Scientist: The target is chorismate dehydratase from Deferribacterales, and the binder is a nanobody.

Target sequence: MLIIGEIEYANVYPIFYNLKKKNFEEFRFIKSYPSILNKALREGGIDISCCSSIEYVRNCGNYYILPDISISSLKEVKSVCLFSNYDIKYLKNKKIYLTEESGTSIVLLKIIFKKFYNVEINFSPNKDECEAFLYIGDKALYKYYNNEFKYIFDLGKIWYEATGLPFVYALWLVSKETYSKKRELIKKLYNELIKIKNDSKLNLSSLVEHYFFKGLTPYQIIDYWEIINYNLSKKHIEGLNLFYKYAYEIGEVKNICELDILNF

Starting nanobody: QLQLVESGGGLVQPGGSLRLSCEASGSIARFKFMAWYRQAPGKQRELVAWISTGGNAKYADSVKGRFTISRDNAKNTVYLQMNSLRPEDTAIYYCAAEERRRGPSYVHWGKGTPVTVSS

Predicted structure:
Amino acid sequence: MLIIGEIEYANVYPIFYNLKKKNFEEFRFIKSYPSILNKALREGGIDISCCSSIEYVRNCGNYYILPDISISSLKEVKSVCLFSNYDIKYLKNKKIYLTEESGTSIVLLKIIFKKFYNVEINFSPNKDECEAFLYIGDKALYKYYNNEFKYIFDLGKIWYEATGLPFVYALWLVSKETYSKKRELIKKLYNELIKIKNDSKLNLSSLVEHYFFKGLTPYQIIDYWEIINYNLSKKHIEGLNLFYKYAYEIGEVKNICELDILNF
Amino acid sequence: QLQLVESGGGLVQPGGSLRLSCEASGSIARFKFMAWYRQAPGKQRELVAWISTGGNAKYADSVKGRFTISRDNAKNTVYLQMNSLRPEDTAIYYCAAEERRRGPSYVHWGKGTPVTVSS
Repeated sequence: MLIIGEIEYANVYPIFYNLKKKNFEEFRFIKSYPSILNKALREGGIDISCCSSIEYVRNCGNYYILPDISISSLKEVKSVCLFSNYDIKYLKNKKIYLTEESGTSIVLLKIIFKKFYNVEINFSPNKDECEAFLYIGDKALYKYYNNEFKYIFDLGKIWYEATGLPFVYALWLVSKETYSKKRELIKKLYNELIKIKNDSKLNLSSLVEHYFFKGLTPYQIIDYWEIINYNLSKKHIEGLNLFYKYAYEIGEVKNICELDILNF
Repeated sequence: QLQLVESGGGLVQPGGSLRLSCEASGSIARFKFMAWYRQAPGKQRELVAWISTGGNAKYADSVKGRFTISRDNAKNTVYLQMNSLRPEDTAIYYCAAEERRRGPSYVHWGKGTPVTVSS
């Protein structure tokens, strides 16, 4: 039995929908919030999960990474955006509203301001005192397509314009202990994920008929699914290593470690 | 240039029914998805239901089991049958057709028809 953490984000729905409909008896899915799944993965309560990429580097030595698959953007991502009525250059010493849903997007925002714009910013959980608003996931998607702000800063687009590289938001992580015990089940999941990834864009018009996003139209969801990249190529790995380097340089992580990517 | 005109809204008591119609100025057969949205005062517009050309339909949880969307491509008309109406269903209801484009999709909106559910 392989216990798989499932995040209920739109960006990963094409993967999990197709995986679950195959009805593999050896796979069990546990749906939860990202922070709960990360804790369960560290504690052995689940065997594998698609985790925020910052989880890997903050737990150096604990995980293997599944090769060839990720949740990434090549350019824009739409689901990780800073919204404001002020351009970035006017946000110096202003307060930015943060959600608590993903540590990777927060670190990326800090890198963008510190490394790319050389601008100091502050954060607040209180929207009323903020001049800019970082939203991620389904809330960011809603606001992207129903925008009430003068500016939308897509963090994936900014990353690509500054670096020429893809940005890796999430990785499939398995604990090294779990892998030693469940190697054949992990290999089976990997092979199925690769098949699904390779076909993920072939039938989005049919897929969207099984999905409902109350704030977006079916074509807005299809357009979103088309920009999400599930690969982990050489360029993705280069981008991930650069992200970890910048995260270290701005003090967001204590150490940099080698990418322990499995070989099948 | 596609025009969508809603009708059938009005005042109704809780538990009552209304049938909304949306007549298009041209063929709706080319739109894979037709939809109804609603917007209550002071709230964001929300998707109520959509229907594909094949007749597959999806509903918001708040209206599931009470509302039925249908489309008649020959008459260029989309319907929303609303049963067991509640005060929280009070809103302006909009018909929509989404056109696929090279860039962002374009949504053709109707003018809206008001629905008030109150005693």

Where do they meet?

Colleague: On a largely helical patch. Numbering each chain sequentially, the target offers F212, P218 and Y219 for packing, alongside acidic E209, D223 and E226. Nanobody residues F33 and W50 lie against the nonpolar groups, while K32 and R100 pair with the acids. The structures, and every effect on binding, are computed predictions rather than measurements.

Scientist: What happens in the first step, with nanobody mutations F33Y in CDR1 and E98D in CDR3?

Colleague: Predicted affinity is about the same, so the baseline, our best design so far, stays. Y33 adds a hydrogen bond to target E209 but loses contact with V208. The shorter D98 keeps the hydrogen bonds to target T217 and the Y219 backbone.

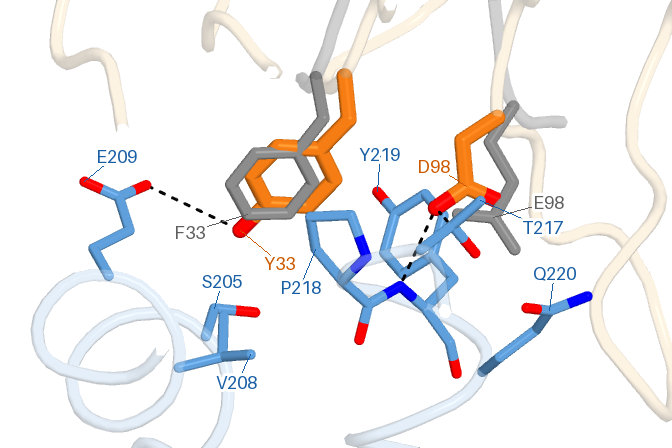
F33Y and E98D near target E209, T217 and Y219, with old side chains gray, new ones orange and target residues blue. Each close-up shows one of several predicted models, with close polar atoms joined by dashes; the description keeps to bonds found in a majority of the models.

Scientist: And E98W with R100F, both in CDR3?

Colleague: That pair is predicted to bind far worse. It removes E98's hydrogen bonds and R100's salt bridges to target D223 and E226. Lost polar contacts or added bulk could be responsible, but the variant cannot be placed reliably.

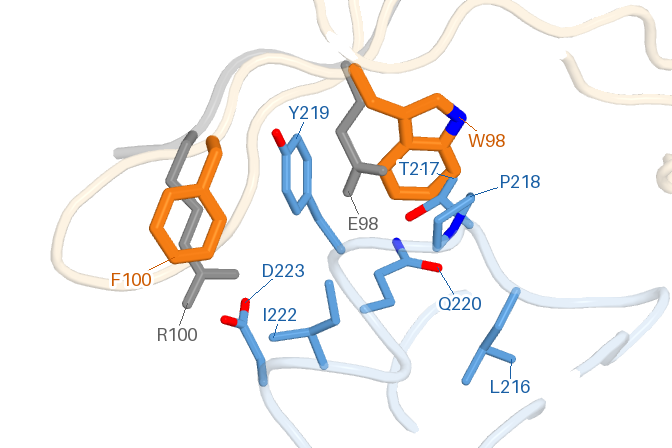
E98W and R100F overlaid on the baseline pose, near target T217, Y219 and D223.

Scientist: What about K32H in CDR1?

Colleague: It is expected to enhance affinity and becomes the baseline. A hydrogen bond to target E209 replaces the salt bridge, and nanobody S52 loses its own bond to E209. Those contacts don't readily explain the gain.

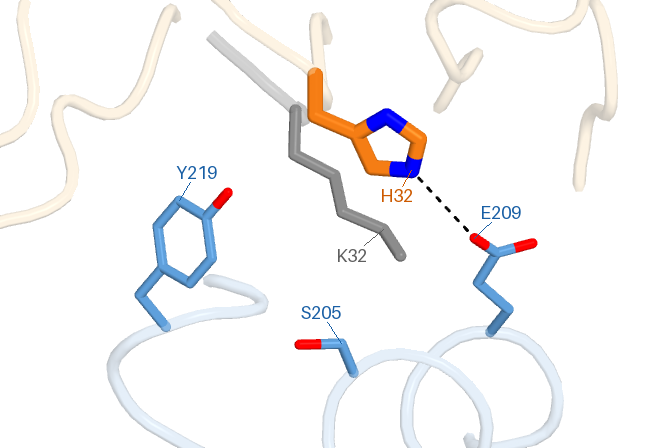
K32H beside target S205, E209 and Y219.

Scientist: Suppose F33Y returns, now with E98L.

Colleague: The calculation favors it, and both mutations carry forward. Y33 hydrogen-bonds to target E209 while its ring still rests on P218 and Y219. L98 gives up glutamate's hydrogen bonds but stays against target T217 and Y219, whose methyl group and ring may suit a nonpolar neighbor. This step alone can't divide the credit.

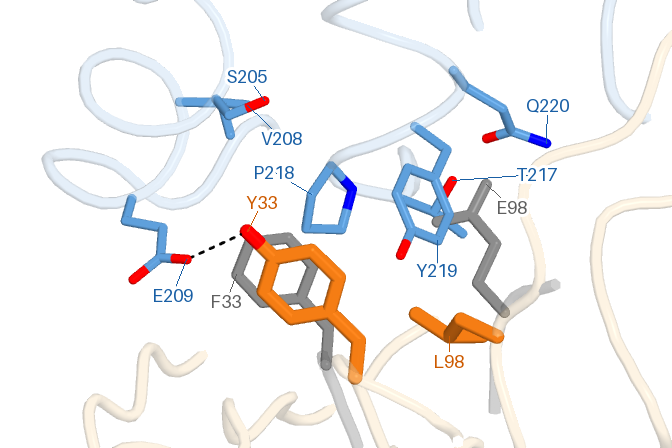
F33Y and E98L with target E209, T217, P218 and Y219.

Scientist: How does Y33N fare with Y59W in CDR2?

Colleague: It is expected to be a much weaker binder, with no dependable pose. Asparagine probably cannot cover target P218 and Y219 as a ring does. Nanobody Y59 only grazes target F212, though a larger tryptophan there could also matter.

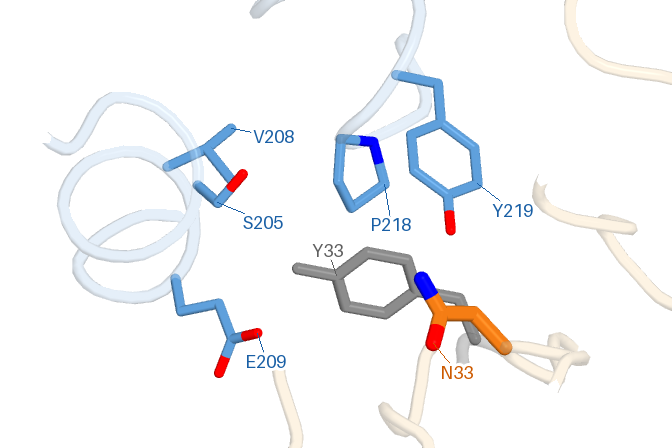
Y33N superimposed on the baseline pose, near target E209, P218 and Y219.

Scientist: And Y33E with W50F in CDR2?

Colleague: These are predicted to weaken binding greatly. W50 lies against target E209, F212 and P218, and phenylalanine offers less surface. Glutamate at 33 would also put a negative charge beside E209. Both explanations are inferences, since the binding geometry is uncertain.

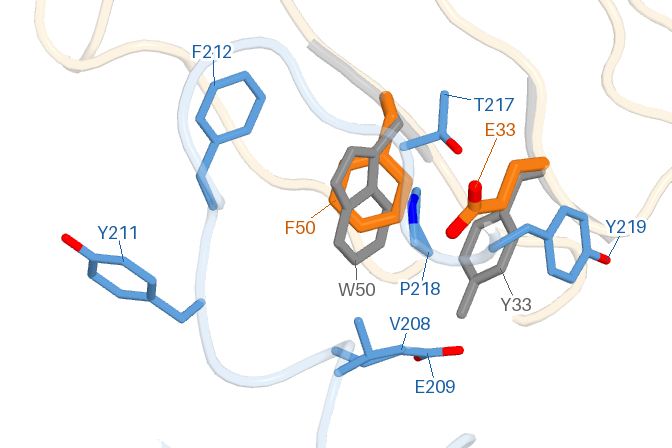
Y33E and W50F laid onto the baseline pose, near target E209, F212 and P218.

Scientist: What about two valines, Y33V and R100V?

Colleague: They are strongly disfavored by the calculation, and no convincing pose emerges. Both original residues touch target Y219. Valine is short and cannot replace their polar bonds to the target's acids, so either loss could contribute.

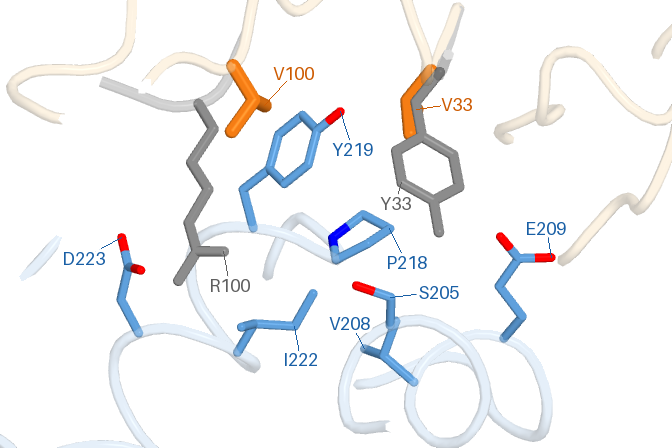
Y33V and R100V on the baseline pose, beside target E209, Y219 and D223.

Scientist: The next step pairs K58Q in CDR2 with Y106I in CDR3.

Colleague: Expected affinity is essentially unchanged, and neither is kept. K58 runs along target H210, Y211 and F212. Glutamine retains the latter two contacts and hydrogen-bonds to the E209 backbone, suggesting that the positive charge is dispensable. Neither side chain at 106 steadily touches the target.

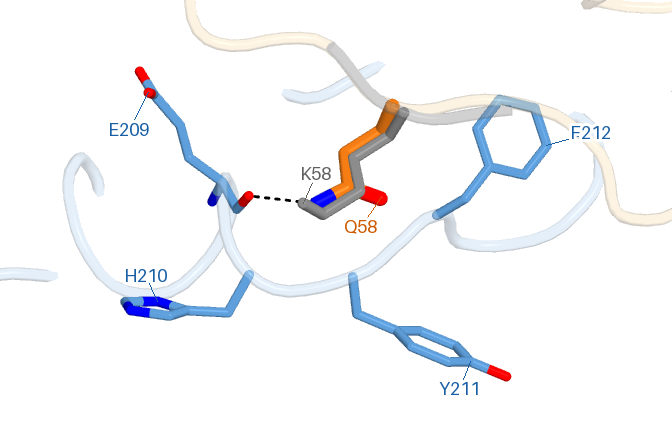
K58Q beside target E209, H210, Y211 and F212.

Scientist: And K58V with Y106L?

Colleague: That is expected to reduce affinity. V58 touches target E209 and F212 but loses H210 and Y211. Nanobody H32 and Y33 also lose their hydrogen bonds to E209, despite new contacts elsewhere. With 106 still making no lasting contact, the short, branched valine is the likelier cause, though it isn't isolated.

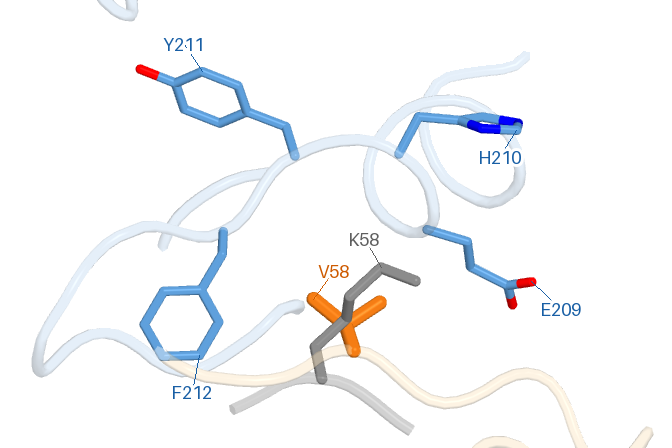
K58V with target E209 through F212.

Scientist: What do Y33R and W50H do together?

Colleague: They are predicted to bind much worse, leaving the nanobody's placement unresolved. Two large aromatic residues around target P218 give way to a flexible cation and a smaller polar ring. Any attraction between arginine and target E209 apparently fails to compensate.

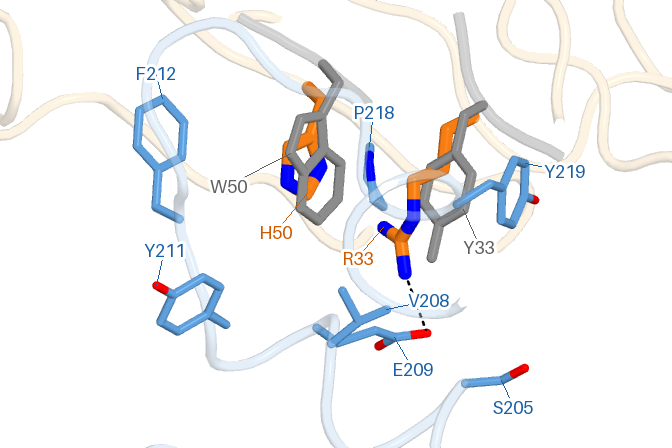
Y33R and W50H overlaid on the baseline pose, near target E209, F212 and P218.

Scientist: How about H32Y with L98F?

Colleague: This is expected to reduce affinity sharply. Y32 only brushes target E209 and Y219, losing histidine's hydrogen bond. F98 reaches target P218 as well as T217 and Y219, but the pose shifts. New contacts form elsewhere, while nanobody W50 leaves target F212 and nanobody N56 loses its bond to the E209 backbone. The larger rings may not fit the original arrangement.

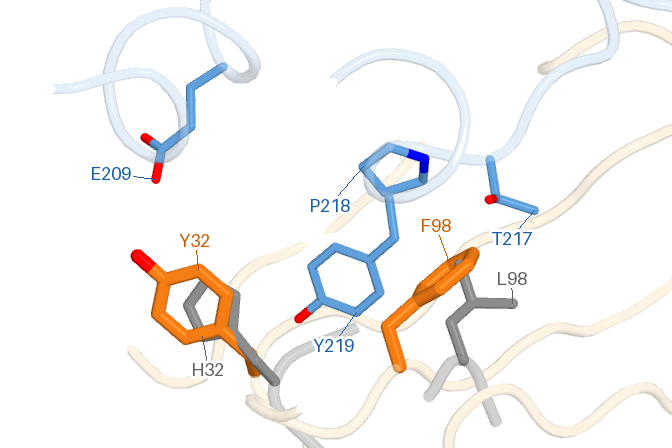
H32Y and L98F near target E209, T217, P218 and Y219.

Scientist: And Y59F with R100H?

Colleague: Predicted binding holds about level, so the baseline stands. Position 59 still only skims target F212. H100 loses the salt bridges but keeps contact with target Y219 and hydrogen-bonds to D223, which suggests that arginine isn't essential.

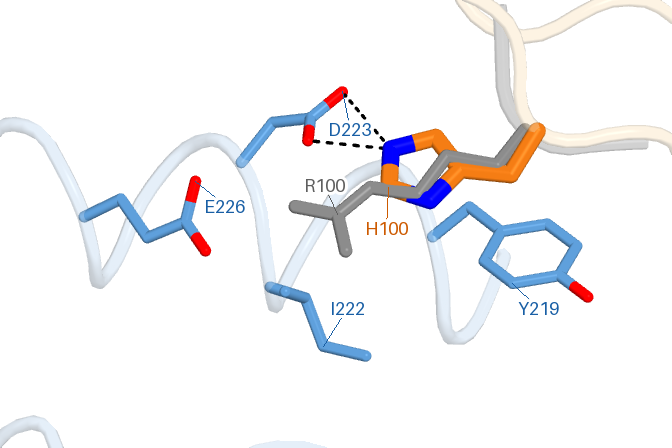
R100H beside target Y219, D223 and E226.

Scientist: What does Y106N do alone?

Colleague: The calculation is indifferent, and it isn't retained. Neither residue holds a steady contact with the target, consistent with a tolerant position.

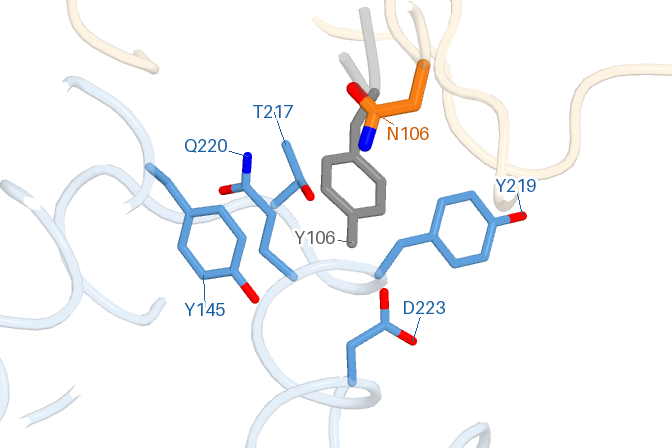
Y106N with target Y145, Y219 and Q220.

Scientist: What about P104G and S105I in CDR3?

Colleague: They are predicted to strengthen binding, and both join the baseline. Where serine has no stable contact, I105 lies against target Y219, Q220 and D223, plausibly extending the packed surface. Position 104 has no persistent contact before or after, but glycine might help the loop adjust, so neither mutation gets sole credit.

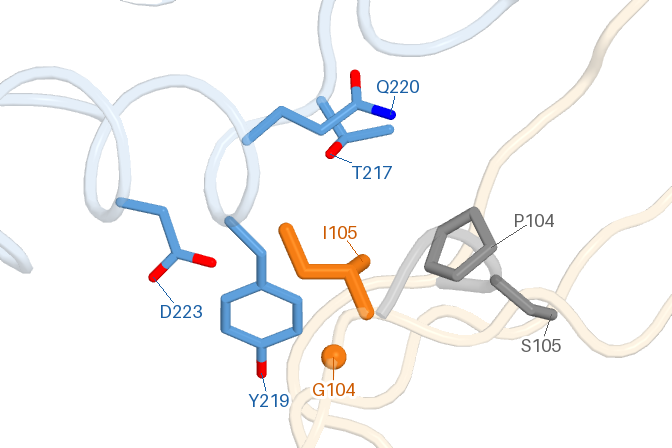
P104G and S105I near target Y219, Q220 and D223, with the old binder laid onto the new pose.

Scientist: And Y33R by itself?

Colleague: It is expected to be a far weaker binder, with no trustworthy pose. Here W50 is intact, so replacing Y33 is enough for the predicted loss. Its ring against target P218 and Y219 seems to matter more than a charge complementary to E209.

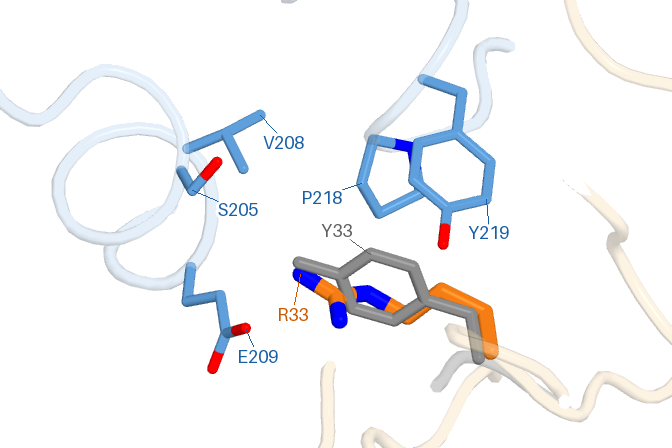
Y33R on the baseline pose, near target E209, P218 and Y219.

Scientist: What if L98E restores the original glutamate?

Colleague: It is predicted to bind far worse. E98 regains its hydrogen bond to target T217 and still touches Y219, while nanobody K58 loses a bond to the target's E209 backbone. Those contacts hardly explain so large a drop; the cost of pulling a charged group out of water may. In this background, the calculation clearly prefers leucine.

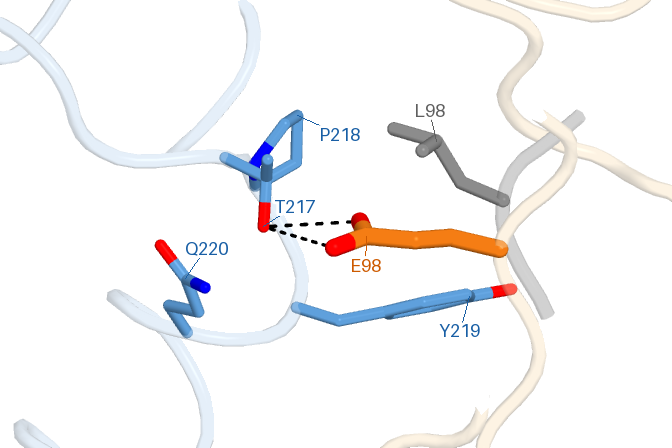
L98E beside target T217, P218, Y219 and Q220.

Scientist: Which design comes out best overall?

Colleague: The one carrying K32H, F33Y, E98L, P104G and S105I. It is predicted to bind far better than the start, with a confidently modelled interface.

Final nanobody: QLQLVESGGGLVQPGGSLRLSCEASGSIARFHYMAWYRQAPGKQRELVAWISTGGNAKYADSVKGRFTISRDNAKNTVYLQMNSLRPEDTAIYYCAALERRRGGIYVHWGKGTPVTVSS

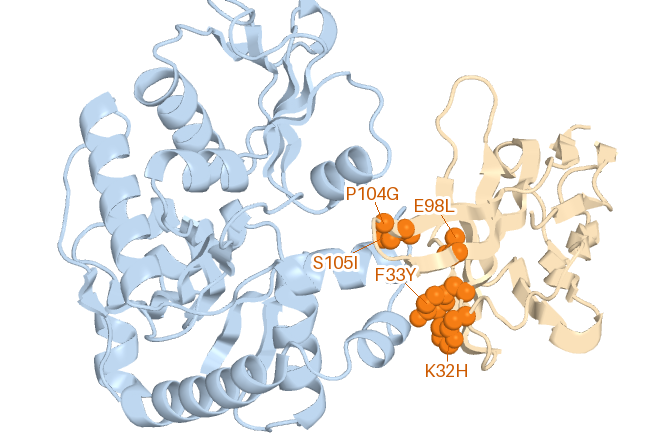
The final complex, with the target pale blue, the nanobody pale orange and side chains that differ from the start as orange spheres.

Scientist: So what does this target want from a binder?

Colleague: The predictions favor packing over target F212, P218 and Y219, bordered by hydrogen bonds to its acids. On the nanobody, that means an aromatic ring at 33, leucine at 98 and histidine at 32, with H32, Y33 and N56 bonding to target E209. W50 looks worth keeping, although it never changes alone, and I105 is favored together with G104. Position 58 appears to suit a long side chain such as lysine or glutamine, and 100 accepts arginine or histidine, both reaching target Y219 and D223. Position 106 seems permissive.

The calculations disfavor arginine at 33 and glutamate at 98. Paired mutations also argue, less directly, against other nonaromatic residues at 33, smaller rings at 50, large rings at 98, and nonpolar replacements at 58 or 100.